The target is a bacterial ChrR-like cupin domain-containing protein, and the sequence used here may cover only one domain of it. The binding site combines strands and loops, with hydrophobic side chains lying beside polar groups and exposed backbone.

Target sequence: MTTTLHRLFGATVLTLLLTATGAYSEPLEASRLTPDELKWVVMPNGVARAYLAGDDKKPGVYAYLARIPANFKNLPHWHPDERVVTVISGTMYIGYGEQFDEGRLKALPAGSFWTEPAKQAHFTWAKTGEVVIYVVGMGPSGTTQVAPAGEKQ

Starting minibinder, 65 residues: MTIEEEMEELREIIAKLEKKPPSDYRDQNLRMAKGYLKALENGEADNPPFTKEELEQFIRQAKAQ

Co-folded model of the target and the binder:
Amino acid sequence: MTTTLHRLFGATVLTLLLTATGAYSEPLEASRLTPDELKWVVMPNGVARAYLAGDDKKPGVYAYLARIPANFKNLPHWHPDERVVTVISGTMYIGYGEQFDEGRLKALPAGSFWTEPAKQAHFTWAKTGEVVIYVVGMGPSGTTQVAPAGEKQ
Amino acid sequence: MTIEEEMEELREIIAKLEKKPPSDYRDQNLRMAKGYLKALENGEADNPPFTKEELEQFIRQAKAQ
């Protein structure tokens, strides 16, 4: 008399799948662009952009060049995403804060780098000529203007 | 707002700002309002370089000033 009691491979290993369903990012496509293949679009504020990768209106990595006219001031504003910026040509003057303050500006010549932490206000000035910058961020992005001193929203 | 309503709001903002003396904030808002209006007039409503939310937020902020 023998009991068959066994069984059971019952180790259903229920592997708990960690689903990242709330963290979707658009995948990048393989791409290689020469300067002559760039398509420049003029934004409402007068800055031109050439999109390199992704879409800054969608979740995921995006990258673009921005051509900023000489003497252009971009007054205090912030972005919802983390952004990093490299100066490709010219000198960008950049400061952090909610009021445009020339005393807070730092001159960043070509090859320089700055960060734009999420929701941290900053301001820039192409004081000495045209500037080209390279922007990379994690979309979706956007721009919120900070109200000027004495204006309340 | 409809596109036509947005264009009319932008025209009113431009008219108001053109009467003000130059300043950094006035000049920025005037440039932006003209840029948005030009894009809408050129028929870029199908694929504009901005969202409807961005445009209407600008209109609200510019009118509050």
């Amino acid at each position: 008399m023998t009991t068959t009691l066994h069984r059971l491979f019952g180790a259903t290993v229920l592997t708990l799948l960690l689903t990242a369903t709330g963290a979707y990012s658009e995948p990048l496509e393989a791409s290689r662009l020469t300067p002559d293949e760039l398509k420049w679009v003029v934004m409402p504020n007068g800055v031109a952009r050439a999109y390199l990768a992704g879409d800054d209106k969608k979740p995921g990595v995006y990258a673009y060049l921005a051509r900023i006219p000489a003497n252009f001031k971009n007054l205090p504003h912030w972005h919802p995403d983390e952004r990093v910026v490299t100066v490709i040509s010219g000198t960008m003057y950049i400061g952090y804060g909610e009021q445009f303050d020339e005393g807070r500006l730092k001159a960043l010549p070509a090859g320089s780098f700055w960060t734009e932490p999420a929701k941290q206000a900053h301001f820039t000035w192409a004081k000495t000529g045209e500037v080209v910058i390279y922007v990379v961020g994690m979309g979706p992005s956007g721009t919120t203007q900070v109200a000027p001193a004495g204006e309340k929203q | 707002m409809t596109i036509e309503e947005e264009m009319e709001e932008l025209r009113e903002i431009i008219a108001k700002l053109e009467k003000k003396p130059p300043s950094d904030y006035r000049d920025q808002n005037l440039r932006m309002a003209k840029g948005y209006l030009k894009a809408l007039e050129n028929g870029e409503a199908d694929n504009p370089p901005f969202t409807k939310e961005e445009l209407e937020q600008f209109i609200r902020q510019a009118k509050a000033q």

The site drew mainly on three stretches of the target, V41 to N45, F72 to P76 and T143 to P148, along with K57. In the starting design, the binder's second helix supplied most of the contacts, and the following loop lay against target V41, M43, P44 and K57.

All structures and effects on binding described here were computed, and none was measured in an experiment. Each variant was built on and compared with the current lead, initially the starting design, and an edit was carried forward only where stated.

## Variant 1: R31I

The edit was R to I at position 31, in the second helix. The arginine had hydrogen-bonded to the backbone of target N45 and K73 and rested against N45 and F72. Against the current lead, the edit was predicted to leave a far poorer binder. No reliable bound arrangement emerged, so the new contacts were unknown, but an isoleucine side chain cannot replace those hydrogen bonds.

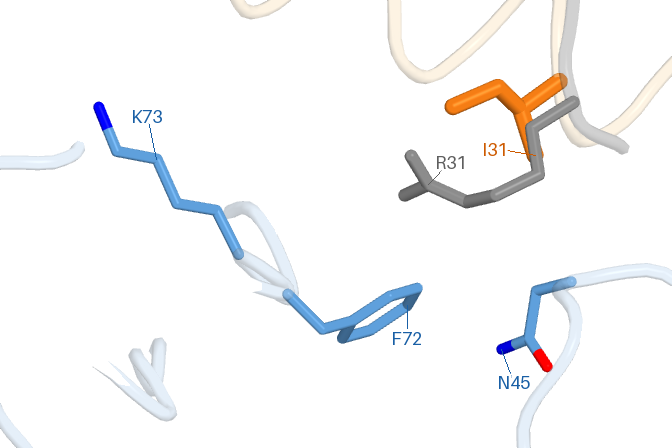
R31I, with the old side chain in gray, the new one in orange, and target N45, F72 and K73 in blue. In every panel, a dashed line is a polar contact in that particular model; some don't hold up in repeat predictions, and the text doesn't count them.

## Variant 2: G35A

G to A at position 35 added a methyl group in the second helix, where the glycine had only grazed target P44. The modelled interaction suffered badly. The binder could not be placed with confidence, possibly because this part of the helix passed too close to the target to accommodate a side chain.

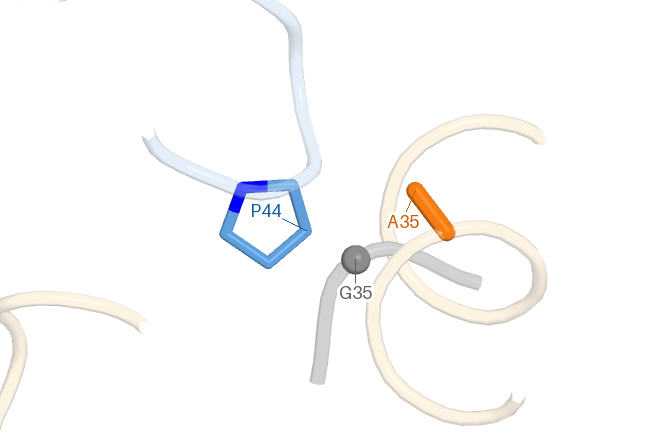
G35A beside target P44.

## Variant 3: Y25A

Y to A at position 25 removed a second-helix ring that had lain against target L75 and P148. After the edit, predicted affinity was about the same. Alanine only brushed target L75, P148 and E151, suggesting that the ring's packing contributed little net benefit in this design.

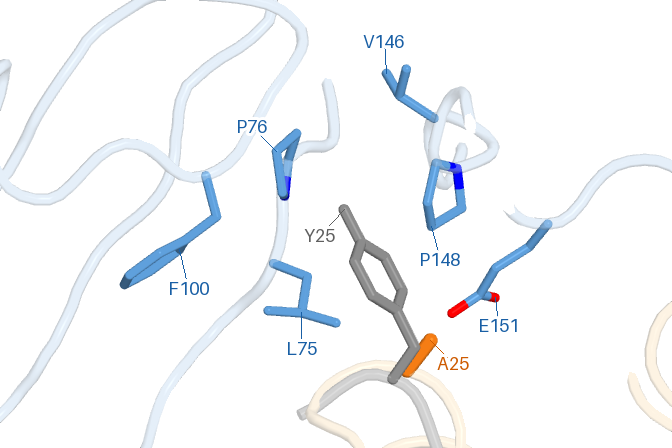
Y25A with target L75, P148, E151 and nearby residues.

## Variant 4: R31L

R to L at position 31 replaced the arginine that linked the backbones of target N45 and K73. The model expected binding to fall. Leucine still touched target N45, but the hydrogen bonds and the contact with F72 were gone, which probably accounted for the decline.

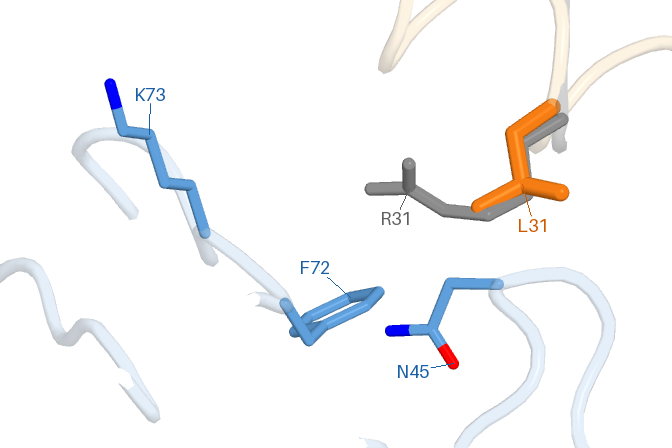
R31L with target N45, F72 and K73.

## Variant 5: Q57K

The binder was altered by Q to K at position 57, where the third-helix glutamine had scarcely reached target T144. Its predicted grip tightened, and this variant became the current lead. The lysine hydrogen-bonded to target T144 and the backbone of T143, likely anchoring the helix to that loop. Elsewhere, binder M32, N47 and P48 gained contacts with target P44, K57 and V41, respectively.

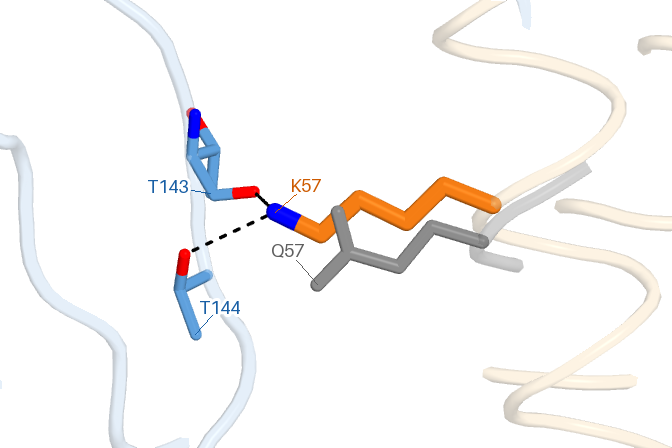
Q57K with target T143 and T144.

## Variant 6: K57R

K to R at position 57 exchanged the binder lysine bonded to target T143 and T144 for another positive residue. For predicted binding, the edit was detrimental. Arginine made no lasting contact with the target. Charge alone was apparently insufficient, and the broad guanidinium group may have fitted the loop less well than a compact amino group.

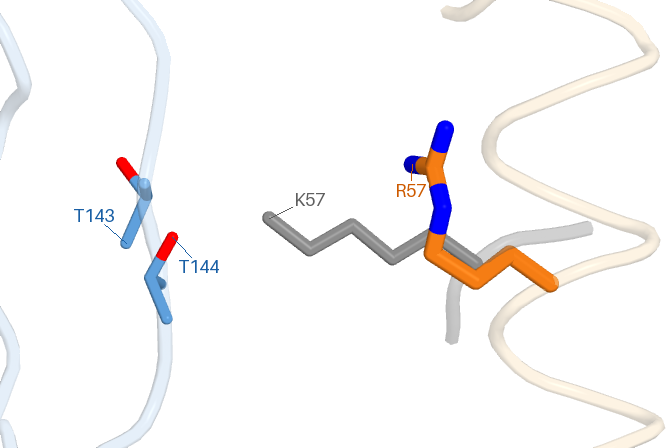
Binder edit K57R with target T143 and T144.

## Variant 7: K57I

K to I at position 57 put a branched hydrocarbon in place of the binder lysine that reached target T143 and T144. The result was predicted to be a poorer binder than the current lead. Isoleucine found no stable partner on the target, presumably because its side chain is shorter and cannot donate hydrogen bonds.

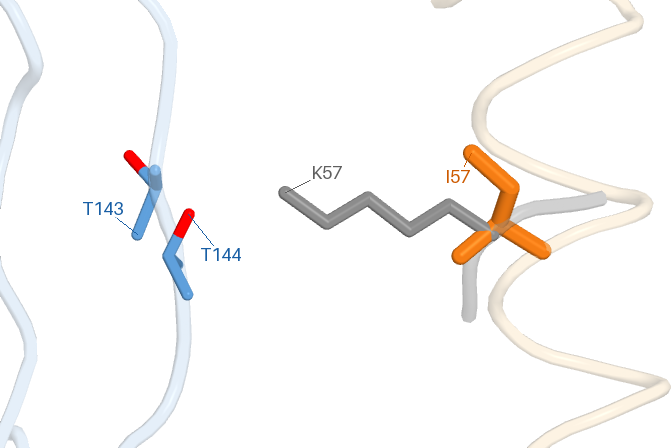
Binder edit K57I with target T143 and T144.

## Variant 8: R31M

R to M at position 31 substituted a flexible, uncharged chain for the arginine engaging target N45, F72 and K73. The computed interaction suffered greatly. Methionine stayed against target N45 and F72 but formed no hydrogen bonds, and binder M32 lost touch with target P44. Packing alone appeared unable to do the arginine's job.

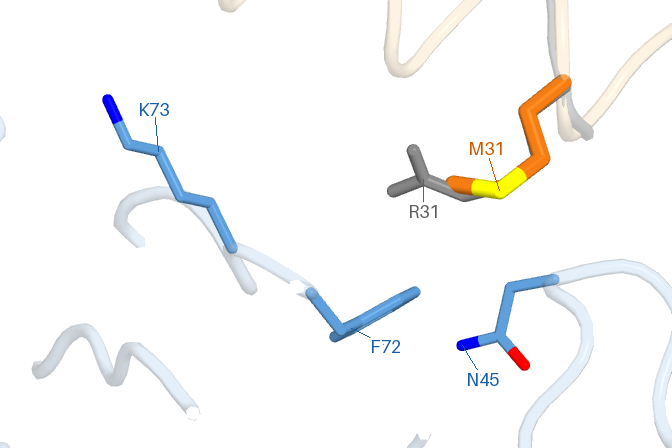
R31M with target N45, F72 and K73.

## Variant 9: E54F

E to F at position 54 replaced a third-helix glutamate that formed a salt bridge with the target's K57. Afterwards, predicted affinity was much lower. The phenylalanine lay against target G142, probably poor compensation for losing the negative partner of the target's lysine.

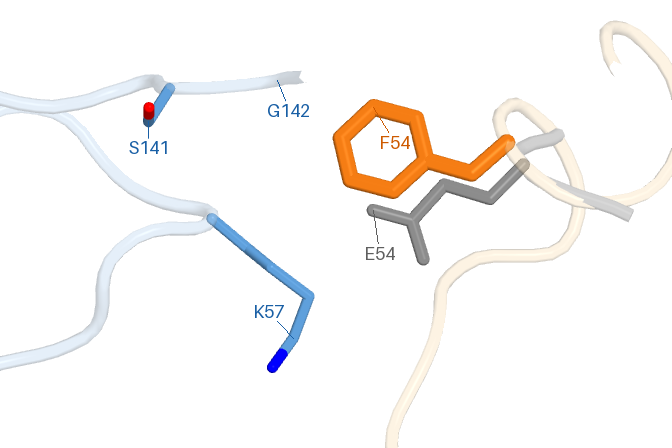
E54F with target K57, S141 and G142.

## Variant 10: G35A with Q57K

G to A at position 35 was now made in the lead carrying Q57K, where the glycine still lightly touched target P44. Binding was expected to fall sharply. Alanine pressed against P44, but binder M32 lost that proline, and binder R31 lost both its packing against target N45 and its bond to the K73 backbone. The methyl group may have wedged the helix away from more valuable contacts.

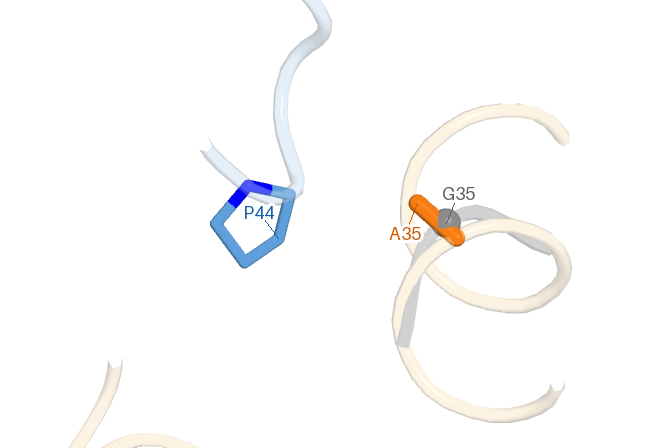
G35A shown with target P44.

## Variant 11: Y36Q

Y to Q at position 36 changed a second-helix tyrosine that rested on target P44. The binder's modelled grip loosened greatly. The complex was too uncertain for contacts to be assigned. Aromatic rings generally pack well against proline, and glutamine probably could not supply an equivalent surface.

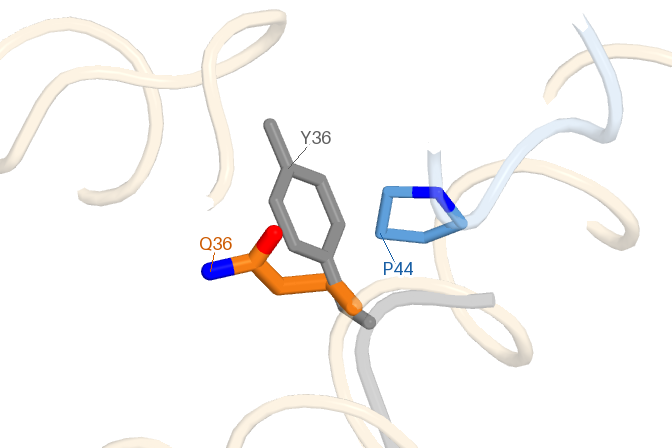
Y36Q beside target P44.

## Variant 12: R31Q

R to Q at position 31 put a shorter, neutral polar residue where arginine had bonded to the backbone of target N45 and K73. The edit was predicted to be detrimental to binding. Glutamine preserved the hydrogen bond and packing at N45 but reached neither F72 nor K73. Spanning both stretches of the target seemed to require arginine's length and multiple donors, although the contacts did not explain why leucine had cost less than methionine.

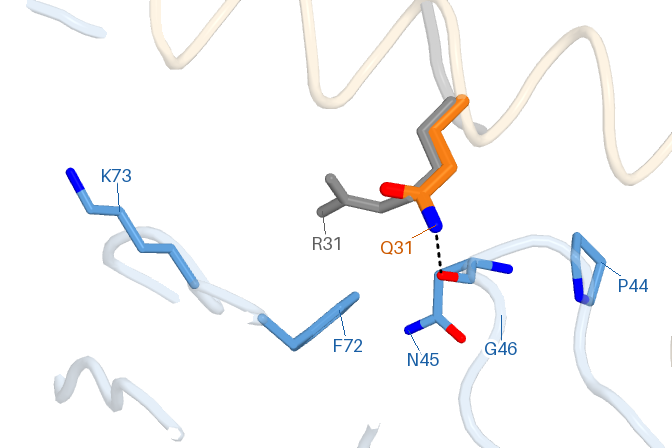
R31Q with target N45, F72, K73 and nearby residues.

## Variant 13: Y25I

Y to I at position 25 replaced the ring lying against target L75 and P148. Compared with the current lead, the variant was predicted to bind more poorly. Isoleucine kept L75 and lost P148, but that hardly explained the result, since alanine had been tolerated in the starting design. Branching close to the backbone may have suited this helical position less well.

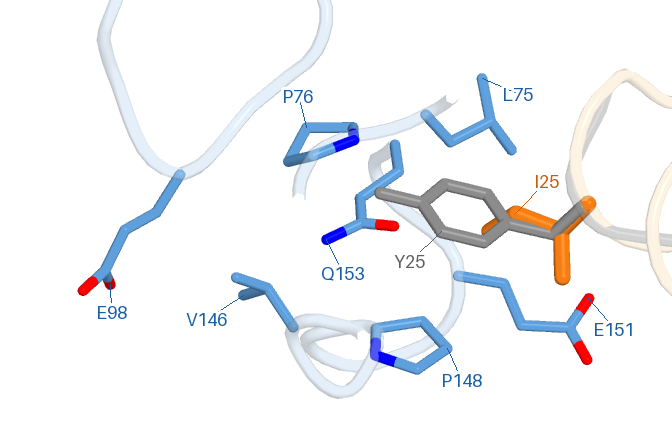
Y25I with target L75, V146, P148 and nearby residues.

## Variant 14: A39I

A to I at position 39 enlarged a second-helix residue that had no consistent contact with the target. The modelled interaction benefited, and A39I joined Q57K in the current lead. Isoleucine reached target P44, likely extending the hydrophobic cover provided by binder Y36 and F50. In the binder's loop, P49 took over target V41 from P48, and N47 lost target K57. The same shift had accompanied several lower-ranked variants, so it was unlikely to explain the gain.

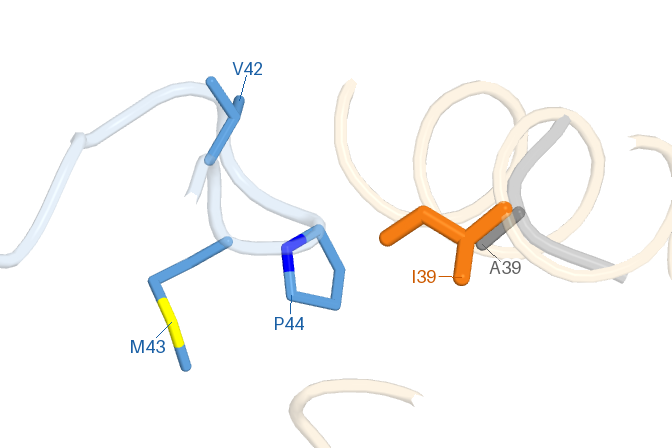
A39I with target V42, M43 and P44.

## Variant 15: Q61F

Q to F at position 61 replaced a third-helix glutamine with no regular partner on the target. After the edit, computed affinity was higher, and Q61F was added to the current lead. The ring lay along target Q145, V146 and A147, and binder K57 gained packing against target T144. Burying more of this loop apparently outweighed the packing lost by binder D24 at target K73 and by binder M32 at target P44.

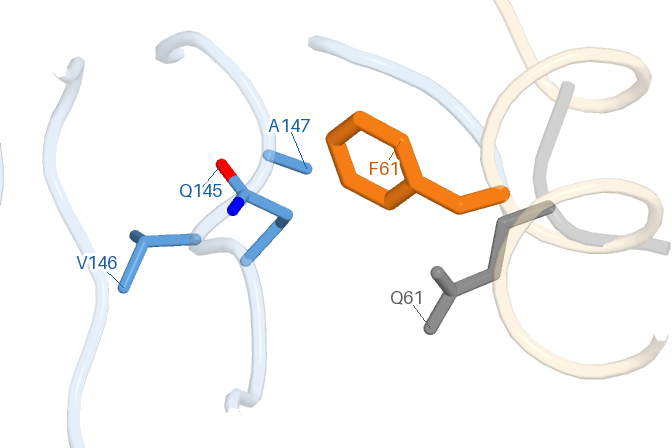
Q61F with target Q145, V146 and A147.

## Variant 16: Y25F

Y to F at position 25 removed the hydroxyl from a tyrosine that touched target L75 and P148 and, in this lead, hydrogen-bonded to the V146 backbone. The model expected binding to hold roughly steady. Phenylalanine lost that bond, kept the packing and added target A147. Binder N29 gained a hydrogen bond to target Q145, while binder R31 lost its bond to target K73 and binder F61 lost target V146. These changes may have balanced out.

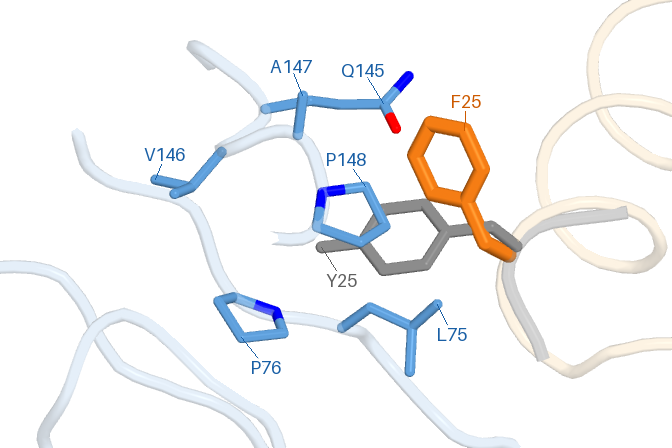
Y25F with target L75, V146, A147, P148 and nearby residues.

## Variant 17: A64Y

The binder was altered by A to Y at position 64, at the end of the third helix, where alanine had just brushed target E151. Its predicted grip stayed much as it was. Tyrosine only skimmed target K152, so the larger side chain probably buried little extra surface.

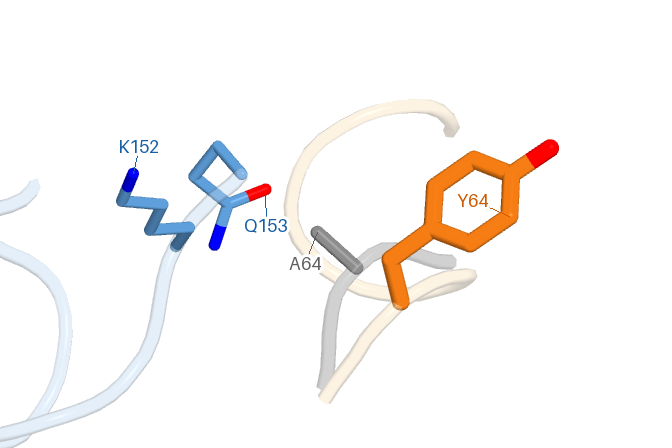
A64Y with target K152 and Q153.

## Variant 18: D24W

D to W at position 24 replaced a second-helix aspartate that formed a salt bridge with target K73 and touched L75. For modelled binding, the edit was detrimental. Tryptophan retained L75 and reached target F100, but the added packing apparently did not repay the lost charge pair.

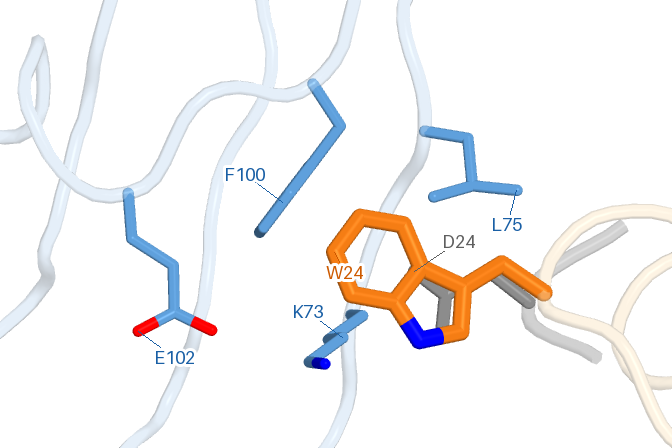
D24W with target K73, L75, F100 and E102.

## The resulting design

The best design overall was variant 15, carrying Q57K, A39I and Q61F. It was predicted to bind far better than the starting design, and its interface was modelled with confidence.

Final sequence: MTIEEEMEELREIIAKLEKKPPSDYRDQNLRMAKGYLKILENGEADNPPFTKEELEKFIRFAKAQ

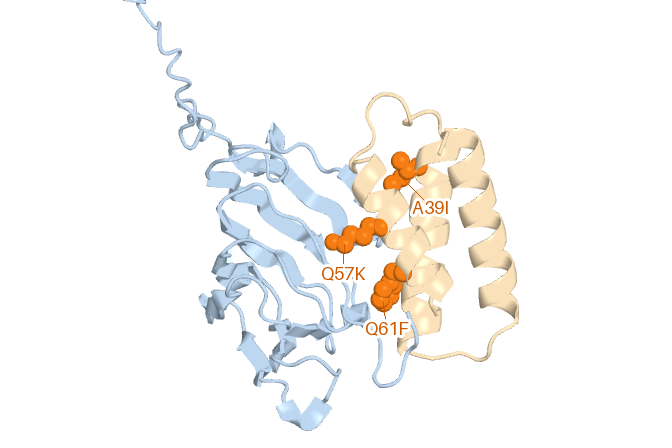
The final complex, with the target in pale blue, the binder in pale orange and the side chains that differ from the start as orange spheres.

The predictions favored a binder that combined precise polar contacts with hydrophobic cover over the target's loops. Arginine at binder position 31, bridging the backbones of target N45 and K73, outranked every replacement tried. Lysine at 57 suited target T143 and T144 better than glutamine, arginine or isoleucine. Acidic residues at 24 and 54, facing target K73 and K57, were preferred to the aromatics tried there. Binder Q28 also bonded to target L75 and Q145, but was never varied.

For packing, the predictions favored tyrosine at binder position 36 and isoleucine at 39 around target P44, and phenylalanine at 61 along target Q145 to A147. Binder position 25 tolerated alanine or phenylalanine, and tyrosine at 64 made little difference. They argued against isoleucine at 25, against trading hydrogen bonds at 31 and 57 or salt bridges for hydrophobic bulk, and against even a methyl group at 35, where glycine appeared to let the helix sit close to the target.